Mutations in an antibody Fv modelled against TusB

The target is the sulfurtransferase complex subunit TusB from a Theionarchaea archaeon, or possibly one domain of it.

Target sequence: MLYIVNKSPYSSHSLESCLKIAKEGDSVLLIEDGVLGVSHELVSKTQEKGISVYVLEADAHARGIQSPIPVVDYGGFVDLVAADGVVTWS

Starting Fv, numbered sequentially along each chain: VH: QVQLQQSGSEMARPGASVKLPCKASGDNFVNRDIHWVKQRHGHGPEWIGNITPVPSQANYAEKFKNKVTLTVDRSSRTVYMHLSRLTSEDSAVYYCTRQDKGQPLAYWGQGTSLTVSS VL: DILMTQTPLSLPVSLGDQASISCRSSQNLLNSYGNNLLEWYLQRPGQSPKLLIYKASNRASGVPDRFSGSGSGTDFTLKISRVEAEDLGIYYCFQYRDSPFTFGGGTKLEIK

The predicted pose of the binder on its target:
Amino acid sequence: MLYIVNKSPYSSHSLESCLKIAKEGDSVLLIEDGVLGVSHELVSKTQEKGISVYVLEADAHARGIQSPIPVVDYGGFVDLVAADGVVTWS
Amino acid sequence: QVQLQQSGSEMARPGASVKLPCKASGDNFVNRDIHWVKQRHGHGPEWIGNITPVPSQANYAEKFKNKVTLTVDRSSRTVYMHLSRLTSEDSAVYYCTRQDKGQPLAYWGQGTSLTVSS
Amino acid sequence: DILMTQTPLSLPVSLGDQASISCRSSQNLLNSYGNNLLEWYLQRPGQSPKLLIYKASNRASGVPDRFSGSGSGTDFTLKISRVEAEDLGIYYCFQYRDSPFTFGGGTKLEIK
Repeated sequence: MLYIVNKSPYSSHSLESCLKIAKEGDSVLLIEDGVLGVSHELVSKTQEKGISVYVLEADAHARGIQSPIPVVDYGGFVDLVAADGVVTWS
Repeated sequence: QVQLQQSGSEMARPGASVKLPCKASGDNFVNRDIHWVKQRHGHGPEWIGNITPVPSQANYAEKFKNKVTLTVDRSSRTVYMHLSRLTSEDSAVYYCTRQDKGQPLAYWGQGTSLTVSS
Repeated sequence: DILMTQTPLSLPVSLGDQASISCRSSQNLLNSYGNNLLEWYLQRPGQSPKLLIYKASNRASGVPDRFSGSGSGTDFTLKISRVEAEDLGIYYCFQYRDSPFTFGGGTKLEIK
């Protein structure tokens, strides 16, 4: 399952509640304001659960964010969506 | 079914470069790590590094970072390990392996035997 | 780097014996979710390694129940309750807690 999270963990519980549902082998893609959370401890906890976490390049770039976690372009985003079931998590 | 196809044998001269393919078939190629493992004859395995096809980001053991480059061709579902400035110490079997949910080395290729000799 | 030390280096057995193989890590392999990031592999002669045990104690798919893994933190054990001919080969433990990921030196299970 690919979870798409578009809200910041500093202002929303979206990533936290997503972590409670997501399982080992699932993926999380941070988009829009979700990219503000790239250094948040919830990302580390998500990765430690065996869940891959990605950041959309365009949204990180637009916000001036240098990401310490893997960055995907729109082509990579399309590939992730095509490879798995998708849930928008807001 | 997940399968990893590797070339059987490769030969090279000292100082040359070689490109070892690992072709994946089955599901989930895009978001699963492909790892490479070196095993010299009579020795235990040694982890080289990994790459995920998306975002094509590689990680290397420090020992190999100036020897090895990992690349991905998504259209052919193939990961390549590039070995440069070959010496006889690079003669080994090289395995590619693929992650599956919490199991980093779940599926193994048959290995490529590289012989470096003048 | 996390050093993985296996004992014994060679373990001669008779078929039907119980076998026990030890692996010790130089650092704690538990993560914050309580998982030991340790695996066991068997490499038969002329073959690639095959996953036996993941997360220290879980049998991989298709692995007979005569194989069991135990231990936590830095000390781990693989047991074979009744050795069969197909179990002969070299056993490796492997950690993926920290990069670079590292294997133990191996334990050869062989007939007396």

All structures and binding effects described here are computed predictions that only experiments could confirm.

The first variant changes VL Ser32 to His and underperforms the starting template by a wide margin in silico. This CDR-L1 serine hydrogen bonds to target Glu48 through both backbone and side chain. With histidine, the Fv cannot be placed reliably on the target, suggesting that a bulky ring does not fit this close polar contact.

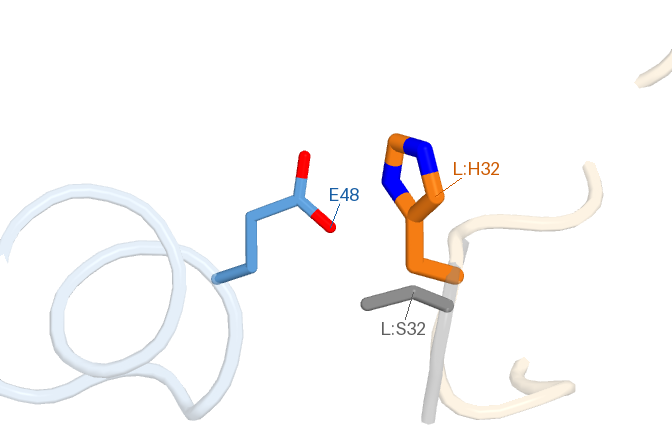
VL Ser32 to His beside target Glu48, with the old side chain in gray, the new in orange and the target in blue. Only one of the repeated predictions is pictured each time, with dashes for its possible hydrogen bonds; some don't hold up in repeat predictions, and the text doesn't count them.

Mutating VH Asn28 to Asp, in CDR-H1, is expected to hurt. Either residue only grazes target Ala83, but VH Asn31 loses its hydrogen bond to target Ser27. The added negative charge may be unwelcome near a surface bearing target Asp79 and Asp84.

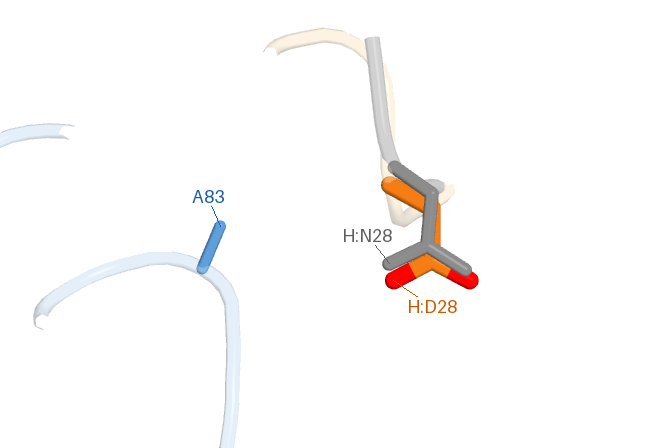
VH Asn28 to Asp, shown with target Ala83.

A variant changing VH Val54 to Lys underperforms in silico. The CDR-H2 valine rests against Gly76 and Leu80 on a target helix, whereas with lysine the Fv docks differently and the new side chain lies against target Thr88. A long, charged residue probably suits the original nonpolar patch poorly.

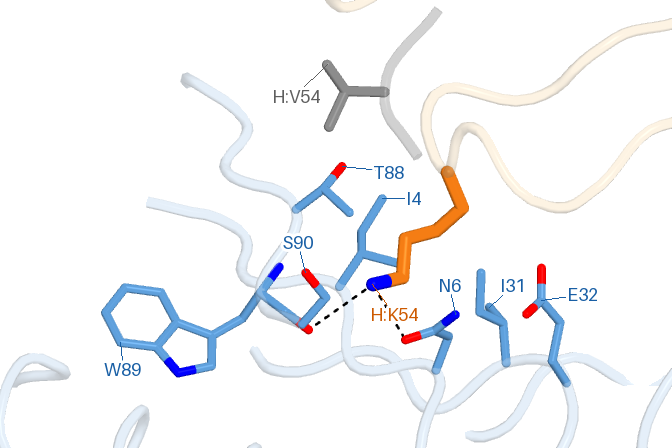
VH Val54 to Lys, with the old binder overlaid on the new pose near target Ile31, Glu32, Thr88 and Trp89.

At the same position, VH Val54 to Leu is expected to hurt. Leucine keeps the contacts with target Gly76 and Leu80 and reaches target Val72, but neighbouring VH Pro55 loses its packing against target Tyr54, Val71 and Val72. The larger side chain seems to displace its neighbour, and valine stays.

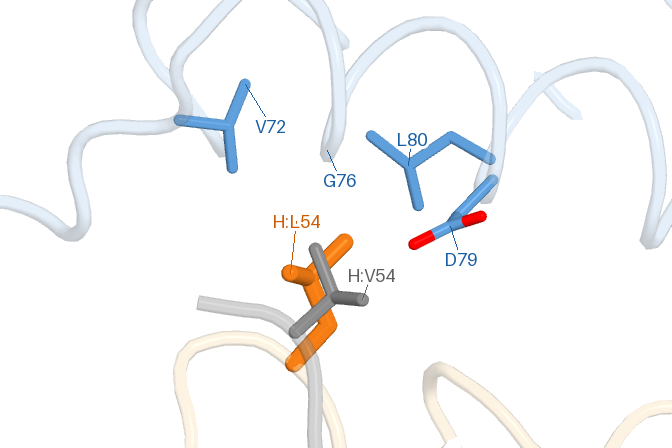
VH Val54 to Leu among target Val72, Gly76, Asp79 and Leu80.

With VH Ser56 mutated to Gly, the Fv outperforms the starting design in silico and becomes the template. Neither residue makes a lasting contact with the target, so contacts do not explain the gain. Glycine may let CDR-H2 adopt a backbone shape that is less accessible to serine.

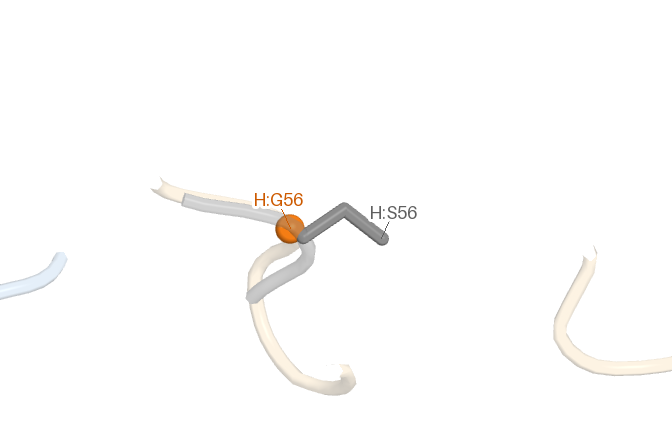
VH Ser56 to Gly, with no target residue near enough to draw.

The next variant combines VH Pro55 to Val with VL Tyr33 to Ala, and the pair is expected to help. Proline lies against target Tyr54, Pro70, Val71 and Val72; valine retains Tyr54 and Pro70, while VH Val54 also comes to rest on target Tyr54. In CDR-L1, alanine gives up tyrosine's hydrogen bond to the target Lys45 backbone and most of its contact with target Glu48 and Lys49, and VL Asn31 stops packing against that glutamate. Both mutations enter the template, although this comparison cannot separate their effects.

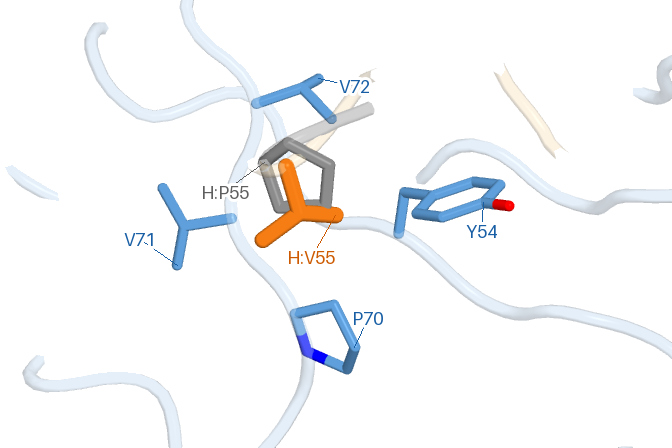
VH Pro55 to Val against target Tyr54, Pro70, Val71 and Val72.

Changing VL Ala33 back to Tyr gives a variant that outperforms this template in silico and replaces it. Tyrosine again hydrogen bonds to the target Lys45 backbone and lies along target Lys45, Glu48 and Lys49, whose long side chains offer a ring surface that alanine can scarcely reach. The design now differs from the Gly56 template only by VH Pro55 to Val, so the preceding gain can be credited to valine.

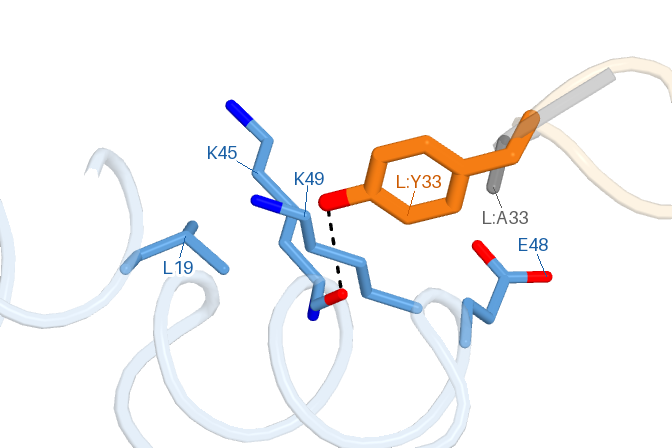
VL Ala33 to Tyr, with target Leu19, Lys45, Glu48 and Lys49.

VH Asn31 to Thr is expected to make little difference and is not kept. In the current template, this CDR-H1 asparagine only brushes target Ser27, Tyr54, Leu80 and Asp84. Threonine sits just as loosely, exchanging target Asp84 for Ser52. A hydrogen bond appears between VH Arg32 and the target Gly25 backbone, without evident benefit.

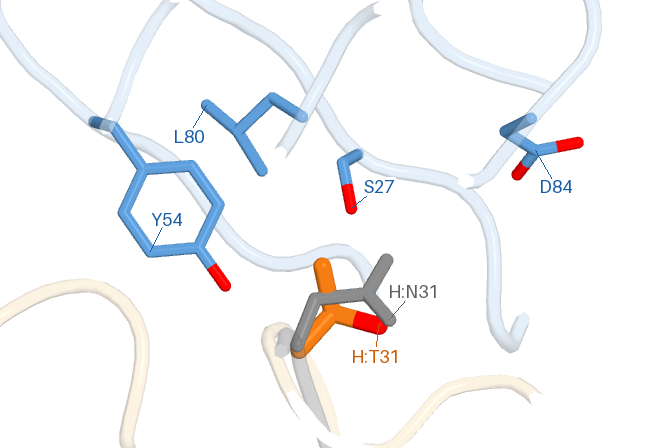
VH Asn31 to Thr near target Ser27, Tyr54, Leu80 and Asp84.

The variant carrying VH Gln57 to Tyr underperforms in silico. Neither side chain engages the target consistently, leaving the loss unexplained by contacts. An aromatic ring here might disturb the conformation of CDR-H2.

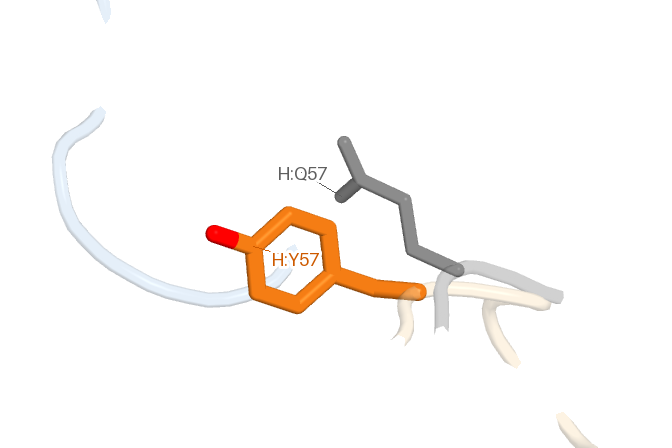
VH Gln57 to Tyr, with no target residue in drawing range.

Mutating VH Val30 to Leu is expected to hurt. Both residues pack against target Asp79, and VH Arg32 gains its bond to target Gly25, but VL Ser32 loses its backbone hydrogen bond to target Glu48. Extra bulk in CDR-H1 may shift the Fv enough to loosen CDR-L1, at least with VH Asn31 alongside.

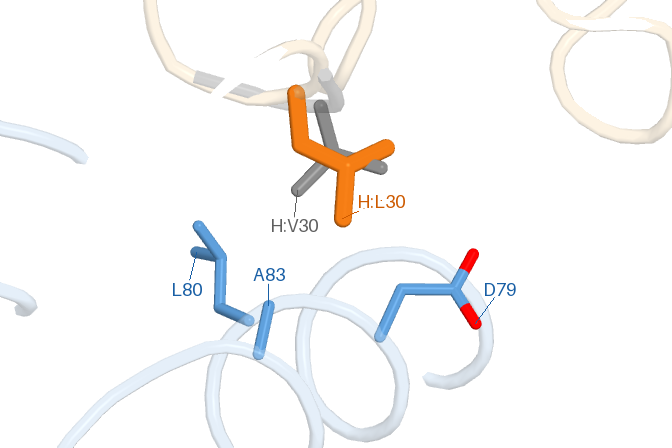
VH Val30 to Leu beside target Asp79, Leu80 and Ala83.

Combining VH Asn31 to Thr with VH Gln57 to Tyr yields a variant that underperforms in silico. Position 31 remains in glancing contact, position 57 still has no stable partner, and the bond from VH Arg32 to target Gly25 recurs. The single mutations point to tyrosine as the likelier cause.

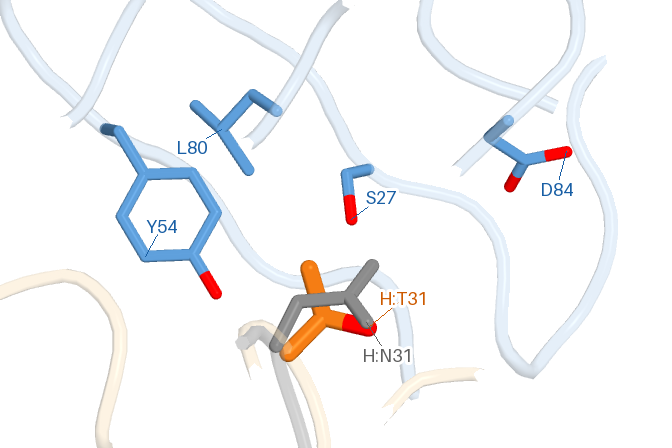
VH Asn31 to Thr in the double mutant, with target Ser27, Tyr54, Leu80 and Asp84.

In CDR-H2, VH Val55 to Ile is expected to hurt. Isoleucine meets target Tyr54 and Pro70 as valine does, while VH Val30 gains contact with target Leu80 and VH Arg32 bonds to target Gly25. These additions do not account for the decline; the site may simply accommodate the smaller branched side chain more comfortably.

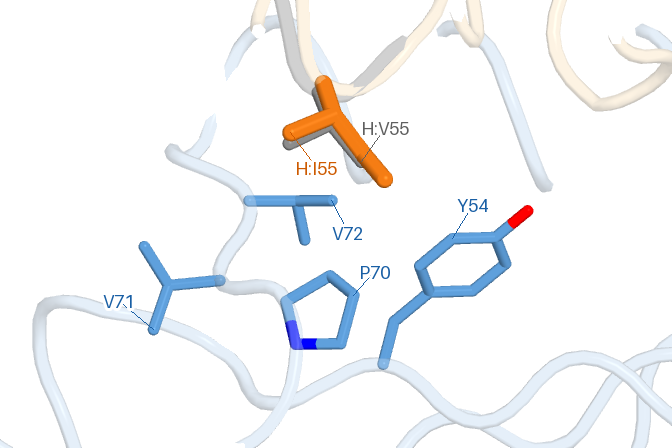
VH Val55 to Ile against target Tyr54, Pro70, Val71 and Val72.

When VL Asn31 is changed to Arg, the Fv underperforms severely in silico. Asparagine hydrogen bonds to the backbone of target Glu48, whereas arginine merely leans on that residue. VL Ser32 also loses its backbone bond to target Glu48, and VL Tyr33 its bond to target Lys45. Although its charge complements glutamate, arginine appears too long to preserve the loop's fit against the helix.

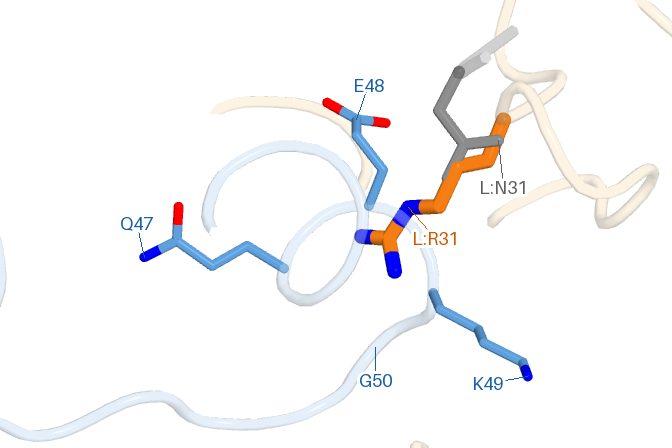
VL Asn31 to Arg, with target Gln47, Glu48, Lys49 and Gly50.

VL Asp98 to Glu, in CDR-L3, performs about as well as the template in silico and is not adopted. The charge is conserved, and neither side chain holds a contact with the target.

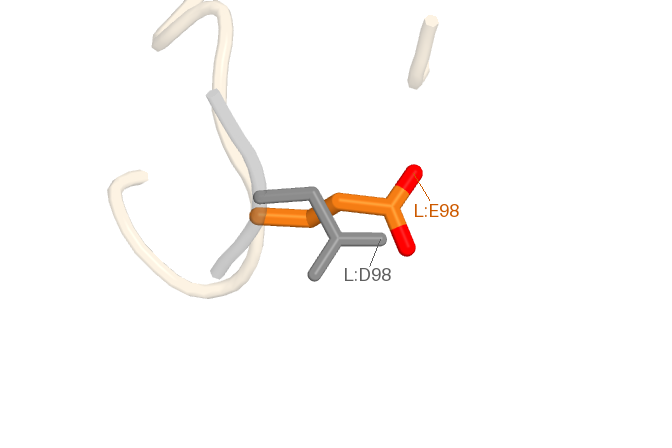
VL Asp98 to Glu, with no target residue close enough to show.

Changing VL Leu30 to Val is expected to be roughly neutral, and leucine is retained. Although it adjoins the hydrogen-bonding residues of CDR-L1, this position has no persistent target contact in either form, which may explain its tolerance.

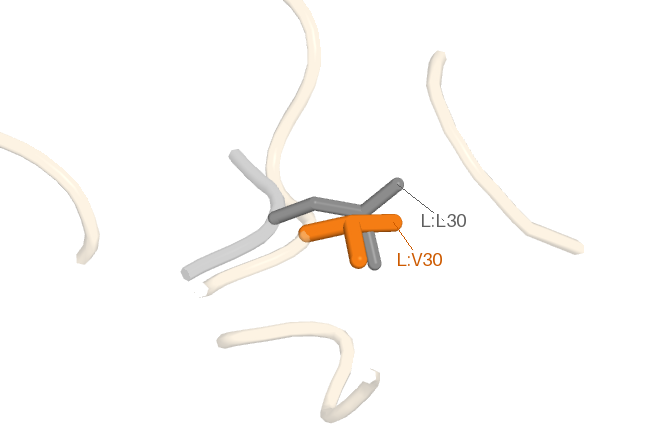
VL Leu30 to Val, with no target residue near enough to appear.

A variant pairing VH Val30 to Leu with VH Asn31 to Thr roughly matches the template in silico and does not replace it. Leucine keeps the contact with target Asp79, and threonine now packs against target Tyr54, which asparagine only brushes. VH Thr52 also meets that tyrosine, and VH Arg32 bonds to target Gly25. Because leucine alone is unfavourable, threonine appears to offset its cost, perhaps through this added packing.

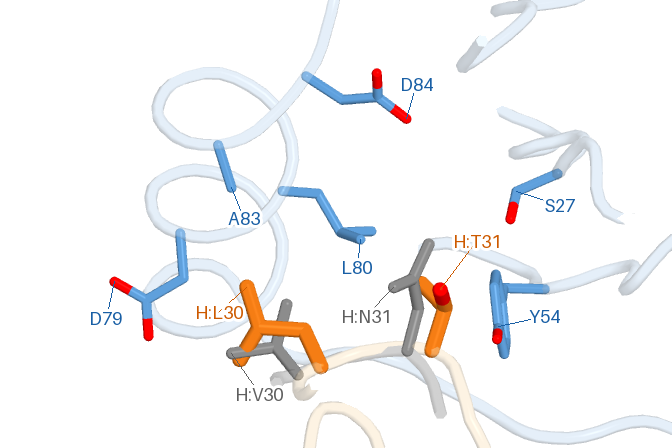
VH Val30 to Leu and VH Asn31 to Thr, with target Ser27, Tyr54, Asp79 and Leu80.

The best design overall carries VH Pro55 to Val and VH Ser56 to Gly, with VL unchanged. It far outperforms the starting Fv in silico, and its interface is predicted with moderate confidence.

Final Fv: VH: QVQLQQSGSEMARPGASVKLPCKASGDNFVNRDIHWVKQRHGHGPEWIGNITPVVGQANYAEKFKNKVTLTVDRSSRTVYMHLSRLTSEDSAVYYCTRQDKGQPLAYWGQGTSLTVSS VL: DILMTQTPLSLPVSLGDQASISCRSSQNLLNSYGNNLLEWYLQRPGQSPKLLIYKASNRASGVPDRFSGSGSGTDFTLKISRVEAEDLGIYYCFQYRDSPFTFGGGTKLEIK

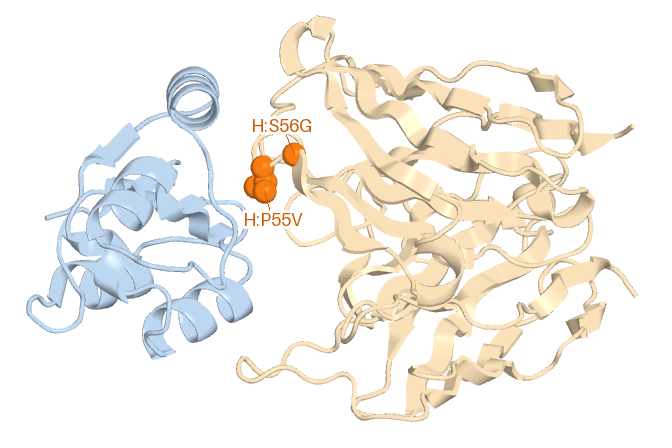
The final complex, with the target in pale blue, the Fv in pale orange and the changes from the start as orange spheres.

The predictions favour a binder that holds two patches of TusB. At the target helix bearing Lys45, Glu48 and Lys49, they favour short hydrogen-bonding residues, VL Asn31 and Ser32, followed by the ring of VL Tyr33. On the largely nonpolar patch of target Tyr54, Pro70, Val72, Gly76 and Leu80, they favour compact valines at VH 54 and 55, with glycine at VH 56. Around these patches, VH Val30 rests against target Asp79 and VH Lys101 against target Gly25. Salt bridges join VH Arg74 to target Asp79 and VL Lys55 to target Glu24, although no variant tests them.

The main thing to avoid is added bulk at close contacts: larger residues are expected to hurt greatly at VL 31 and 32, and plainly at VH 54, VH 55 and, as a single mutation, VH 30. Aspartate at VH 28 and tyrosine at VH 57 are also disfavoured. Extra contacts alone do not ensure better predicted binding, whereas every variant in which they come at the expense of a CDR-L1 hydrogen bond to target Glu48 fares worse.